Interviewer: The target is a bacterial BMC domain-containing protein: MNTPNIPAMPNMPDAPRTLDTLGIVESRGIAAGADLADRMMKAAHVDMVRAGTICSGRYMIYVSGSREAVETAVQAARETDRPLAGSFVLSNVSPQVMEALRKGAAAHEGEAVGVVECRNVSSGVAAADSAVKRSAVRILRLVTGQGINGKSYFILGGDIASVREAAEAARESLGANLVDVVILPGPDASVVAALTGR

The starting binder is: GPDLGNQTYEIDLSDEFMELFFKAFALEYGDLIDKYKAKGYTINNFNEFMKMFLSLEGEDYEEMLDAFEESFMEFLYEAALGVDLAAKYN

Predicted structure:
Amino acid sequence: MNTPNIPAMPNMPDAPRTLDTLGIVESRGIAAGADLADRMMKAAHVDMVRAGTICSGRYMIYVSGSREAVETAVQAARETDRPLAGSFVLSNVSPQVMEALRKGAAAHEGEAVGVVECRNVSSGVAAADSAVKRSAVRILRLVTGQGINGKSYFILGGDIASVREAAEAARESLGANLVDVVILPGPDASVVAALTGR
Amino acid sequence: GPDLGNQTYEIDLSDEFMELFFKAFALEYGDLIDKYKAKGYTINNFNEFMKMFLSLEGEDYEEMLDAFEESFMEFLYEAALGVDLAAKYN
């Protein structure tokens, strides 16, 4: 068996560290973004760097890994029926940028998650109330208005059957005020942390 | 920000690119930079900026991260749209 000849690294004064490739996907909606993030994490061996809302009411997803893995994850997002507002594959990302984006993440384990995105605050509050009255779920987070262009969204946690029942109650309550609803059975822990953090 | 659609943009974050980004950030968030210079930080290039940024905690960190993310995404969008960044920010 032939062992390949591995060339010696040049003797450089500042040898490069392992540089991560960073994939960025911008979703037009928050529930859509949670779904995209989950699909990306499941499609390739990537790490979640950061995910969350920005001031325009869009949802940003940052993943890192090998270039091939990141490209696969970003392609998975592009192949969904959820149109993207933008996507990038960045090379040579500095360790300092990666560290800044990663700071502050918190893990959540074991539950199914429902993400309910609503056109306005009052209907979102009413829908969250209907959801918790329908089944044994928790509101893991409720975000209203500020920084998301007058919208609201909330995150349901519980067993999958309970989350589905609560999401149905929310859908019924919202009617035309529903932007989107997504159920994540067995979601990646990093996706849950991003949704429920900050 | 603009809607770039489903096209994926591949960008190399060279040292030159990131220094141009720092210049863009300092123009947009000059008051925020001045706040930390007044606290004694040296912030004349991208690496010094990142060193200060990573030292922040709590609400100060969250404020800087929000500004960074917004400005960085705008900068990436300008690059994707073909803006001559060196001409604009040098």

Designer: All structures and changes in binding described here are predicted, not measured.

Interviewer: What happens with F72E? The binder's F72, in helix 4, rests against target L90.

Designer: Predicted affinity decreases sharply, and the mutant has no reliable placement on the target. A charged group is probably a poor substitute for a ring covering a hydrophobic side chain.

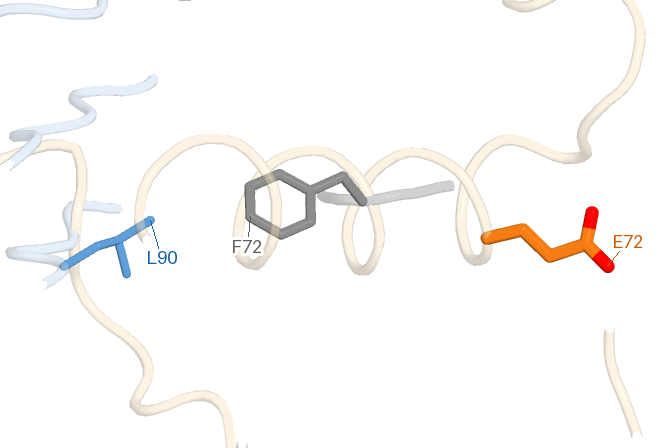
F72E is overlaid on the parent's pose near target L90, with the old side chain gray, the new one orange and target residues blue. Dashes in these pictures mark polar contacts in a single prediction; some don't hold up in repeat predictions, and the text doesn't count them.

Interviewer: Next door, M73 touches target I24, M60 and F88. What about M73I?

Designer: Predicted affinity increases, and this becomes the parent sequence. Isoleucine keeps target I24 and M60 and trades F88 for Y62. Its stiffer, branched shape may suit this hydrophobic patch.

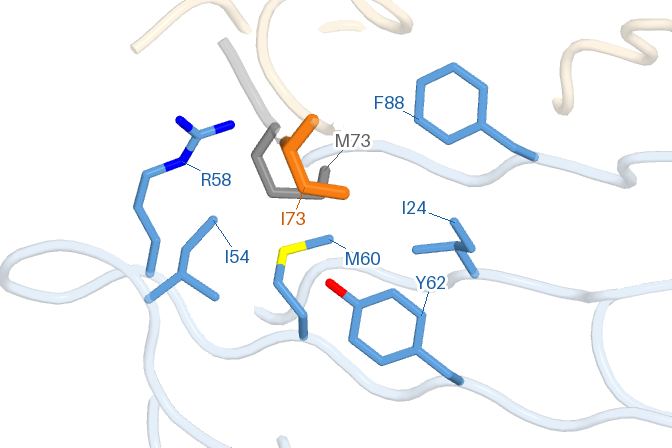
M73I is shown with target I24, I54, R58, M60, Y62 and F88.

Interviewer: And E57V, at a binder loop residue with no lasting target contact?

Designer: It is predicted to be very damaging, leaving no dependable binding arrangement. Contacts don't explain this; perhaps valine distorts the loop.

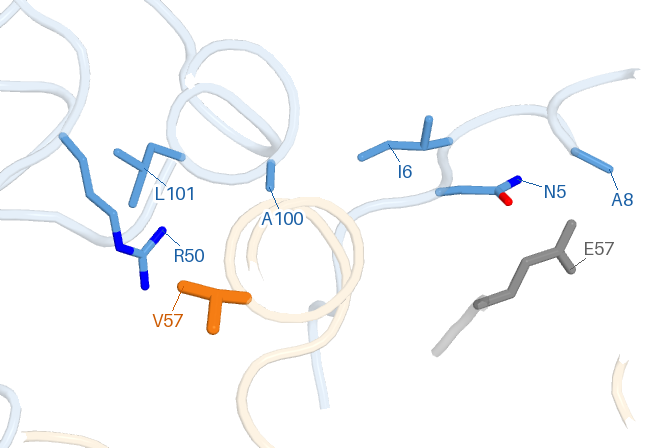
E57V is overlaid on the parent's pose with target N5, I6, A8, R50, A100 and L101.

Interviewer: In helix 4, binder L65 leans on target R50. How does L65E fare?

Designer: The swap is predicted to be tolerated, but isn't kept. Glutamate still touches target R50 and forms salt bridges with it and R198. The cost of shedding water may offset that attraction.

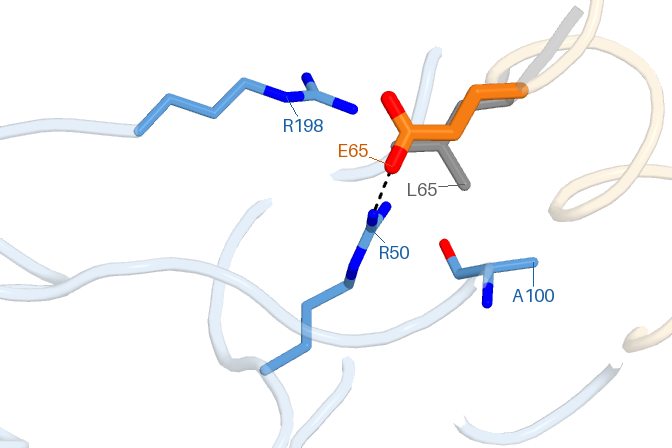
L65E is shown with target R50, A100 and R198.

Interviewer: Binder Y61, in the same helix, hydrogen-bonds to the target's A100 backbone and touches K103. What does Y61W do?

Designer: It is predicted to be advantageous and is carried forward. Tryptophan loses the hydrogen bond but lies against both residues, suggesting that nonpolar contact matters more here.

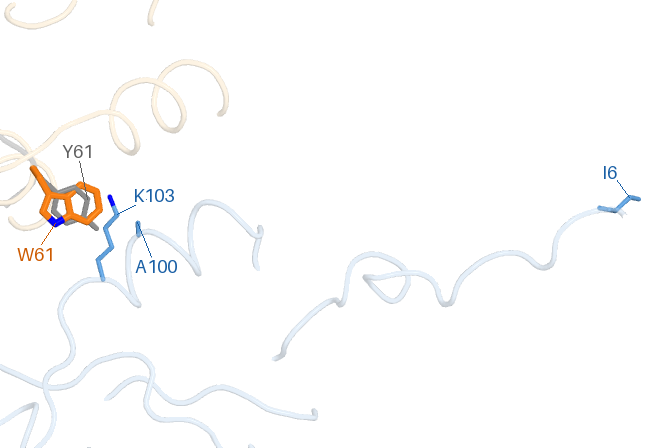
Y61W is shown with target I6, A100 and K103.

Interviewer: With that tryptophan against target A100 and K103, what about W61F?

Designer: Predicted affinity increases again, so F61 enters the parent sequence. It keeps both contacts, and the smaller ring may fit more easily. Elsewhere, binder E70 gains contact with target C55, while binder E69 loses its packing against target Y62.

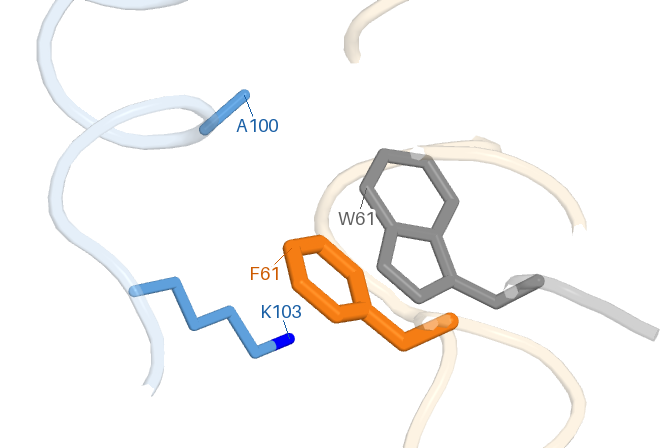
W61F is shown with target A100 and K103.

Interviewer: Further along, binder E69 makes a salt bridge with target R50, touches I54 and hydrogen-bonds to Y62. What follows from E69Q?

Designer: Predicted affinity is about unchanged, and E69 stays. Glutamine loses target R50 but keeps I54 and the hydrogen bond, adding packing against Y62. The salt bridge seems dispensable.

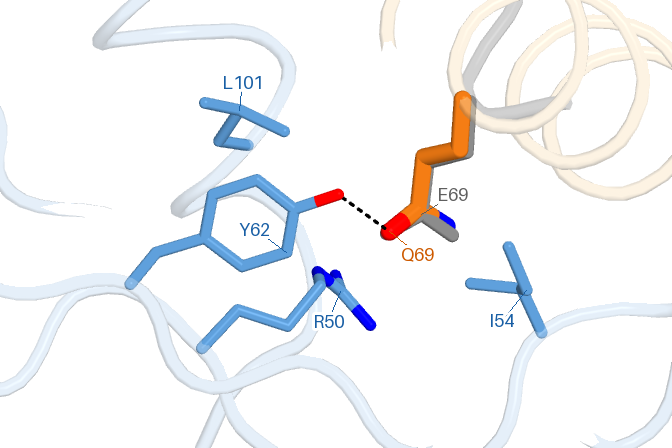
E69Q is shown with target R50, I54, Y62 and L101.

Interviewer: Just past the binder's first strand, L13 contacts target L90 and V93 and pairs backbones with S91. What about L13Q?

Designer: Predicted affinity decreases steeply. Glutamine retains the backbone bond and target V93, but both it and binder I11 lose target L90. A polar amide probably disrupts this hydrophobic cluster.

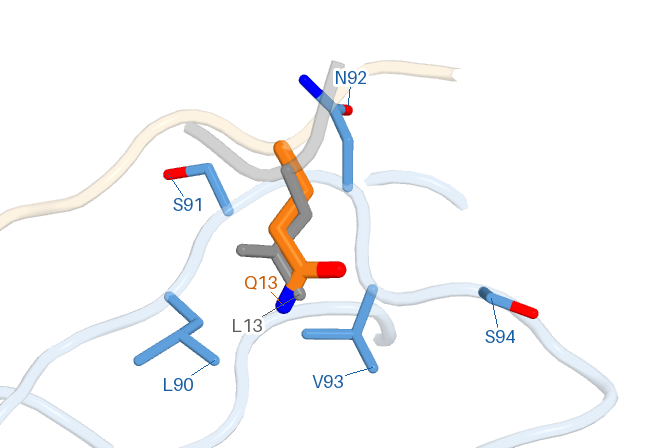
L13Q is shown with target L90, S91, N92, V93 and S94.

Interviewer: Within that strand, binder E10 contacts target M1 and N2, forms a salt bridge with R67 and sits near the like-charged E71. How does E10Q compare?

Designer: It is predicted to be tolerated, and the parent sequence stands. Glutamine hydrogen-bonds to target R67 and touches V89. Removing an attraction and a repulsion together may roughly balance out.

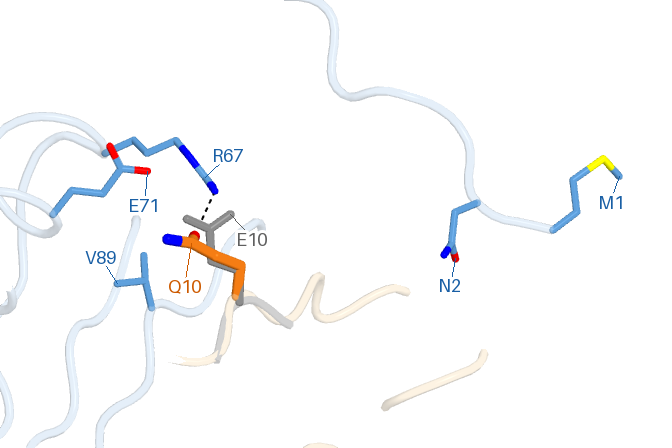
E10Q is shown with target M1, N2, R67, E71 and V89.

Interviewer: Consider T8V+L54W. Binder loop residue T8 touches target V74 and F88 and hydrogen-bonds to N2, R78 and S87. Binder L54, in helix 3, lies against target Q96, E99 and A100, its backbone bonding to K103.

Designer: The pair is predicted to be severely damaging. Valine touches target V74 and R78 but makes none of those hydrogen bonds, while tryptophan keeps only E99 and the K103 bond. The missing hydroxyl, the added bulk or both could be responsible.

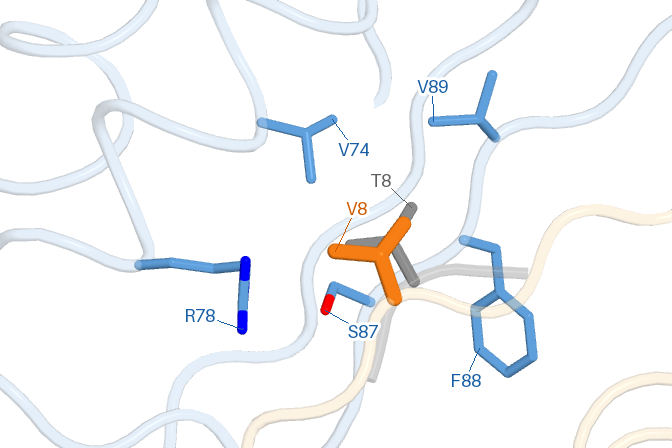
T8V is shown with target V74, R78, S87, F88 and V89.

Interviewer: Binder D66, in helix 4, touches target C55. What does D66F change?

Designer: Predicted affinity holds about level, and the swap isn't adopted. The ring finds no consistent partner on the target, so this position probably contributes little.

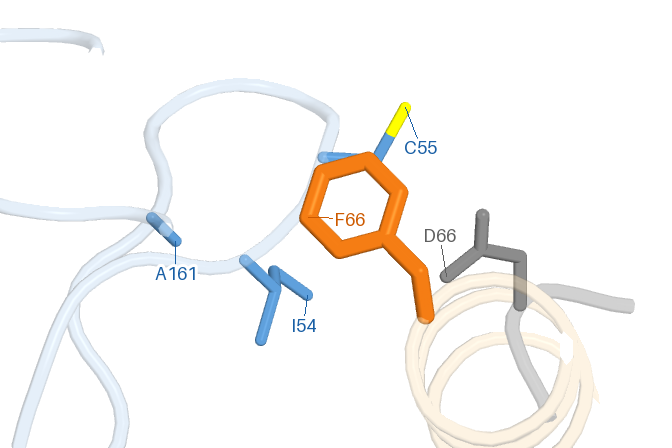
D66F is shown with target I54, C55 and A161.

Interviewer: What about L4T+E10Y? Binder loop residue L4 pairs backbones with target A85 and touches G86 and F88, while binder E10 sits by target M1, N2, R67 and E71.

Designer: Predicted affinity increases, and both swaps join the parent sequence. Threonine hydrogen-bonds to the target's A85 backbone, giving up leucine's packing. Tyrosine lies across target R67, E71 and V89, plausibly adding surface contact without charge repulsion. Neither swap appears alone, so the credit can't be divided.

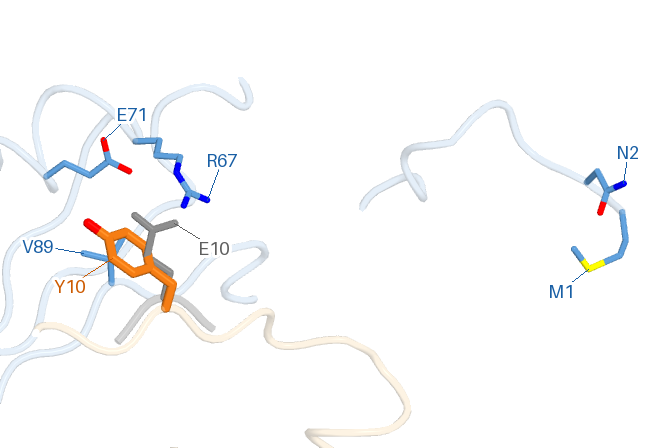
E10Y is shown with target M1, N2, R67, E71 and V89.

Interviewer: In helix 3, binder M50 meets target Q96 and V97. How does M50Y do?

Designer: There is a large decrease in predicted affinity. Tyrosine keeps only Q96; binder F61 also loses target A100, and binder F68 loses target V97. The rigid ring may push these helices off the target.

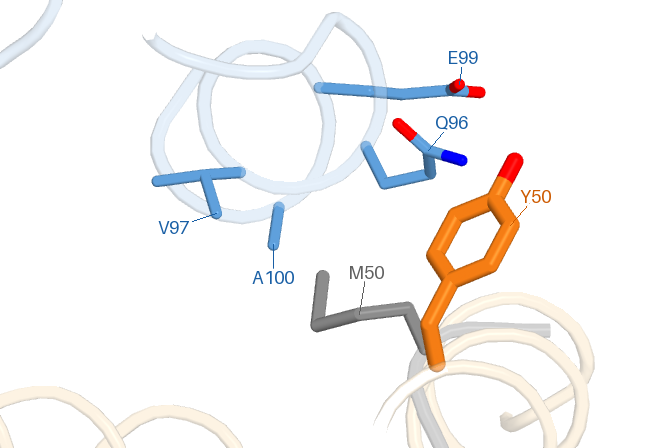
M50Y is shown with target Q96, V97, E99 and A100.

Interviewer: And F61E+Y77F, both in helix 4? F61 covers target A100 and K103, while Y77 hydrogen-bonds to target E26 and touches G86 and F88.

Designer: This mutant is predicted to be highly damaging. Glutamate gains a salt bridge with target K103 but loses A100; phenylalanine keeps G86 and F88 but loses the E26 bond. Either loss could matter, and their effects can't be separated.

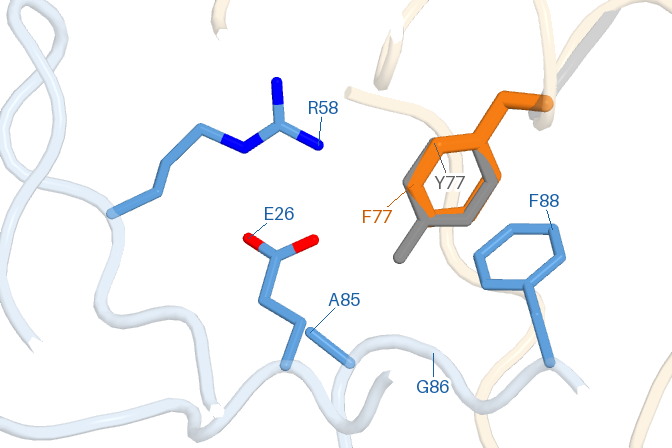
Y77F is shown with target E26, R58, A85, G86 and F88.

Interviewer: What if F61P replaces that same ring against target A100 and K103?

Designer: Predicted affinity decreases greatly, and no trustworthy complex emerges. Proline removes the aromatic surface and may also disturb helix 4.

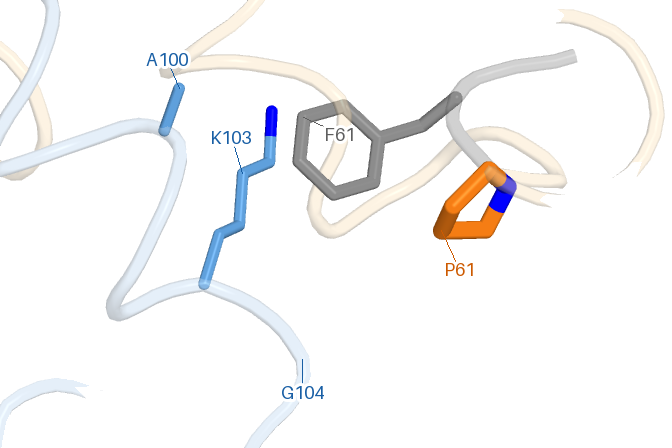
F61P is overlaid on the parent's pose with target A100, K103 and G104.

Interviewer: Which design comes out best overall?

Designer: The one carrying L4T+E10Y+Y61F+M73I, whose predicted affinity is far above the starting binder's: GPDTGNQTYYIDLSDEFMELFFKAFALEYGDLIDKYKAKGYTINNFNEFMKMFLSLEGEDFEEMLDAFEESFIEFLYEAALGVDLAAKYN

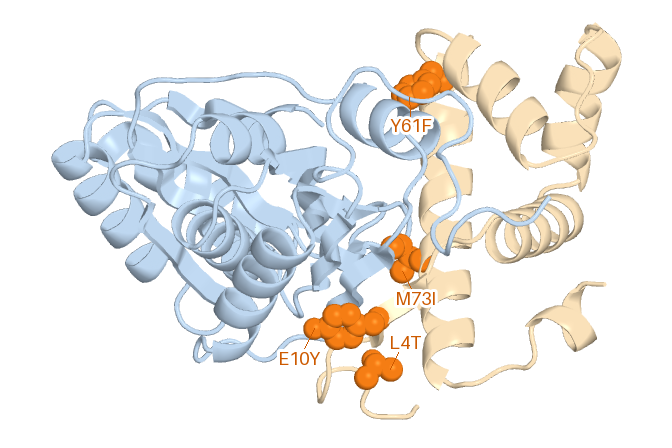
The final complex shows the target in pale blue and the binder in pale orange, with side chains that differ from the start as orange spheres.

Interviewer: So what does this target want from a binder?

Designer: The predictions favor a binder strand, around Y9 to I11, that pairs backbones with target S87 to S91, backed by hydrophobic side chains. Binder I11, L13, F72 and L76 cover target L90, and isoleucine at 73 suits target I24, M60 and Y62. Along the target's Q96 to K103 helix, they favor methionine over tyrosine at binder position 50 and an aromatic ring at 61, with phenylalanine ahead of tryptophan and then tyrosine. Binder T4 and Y10 are favored together, and T8, L54 and Y77 look worth keeping, though that evidence comes from paired swaps.

The predictions argue against polar replacements beside target L90, valine at binder position 57 and proline at 61. Adding or removing a salt bridge to target R50 changes predicted affinity little, so well-fitted nonpolar contact appears to be the higher priority.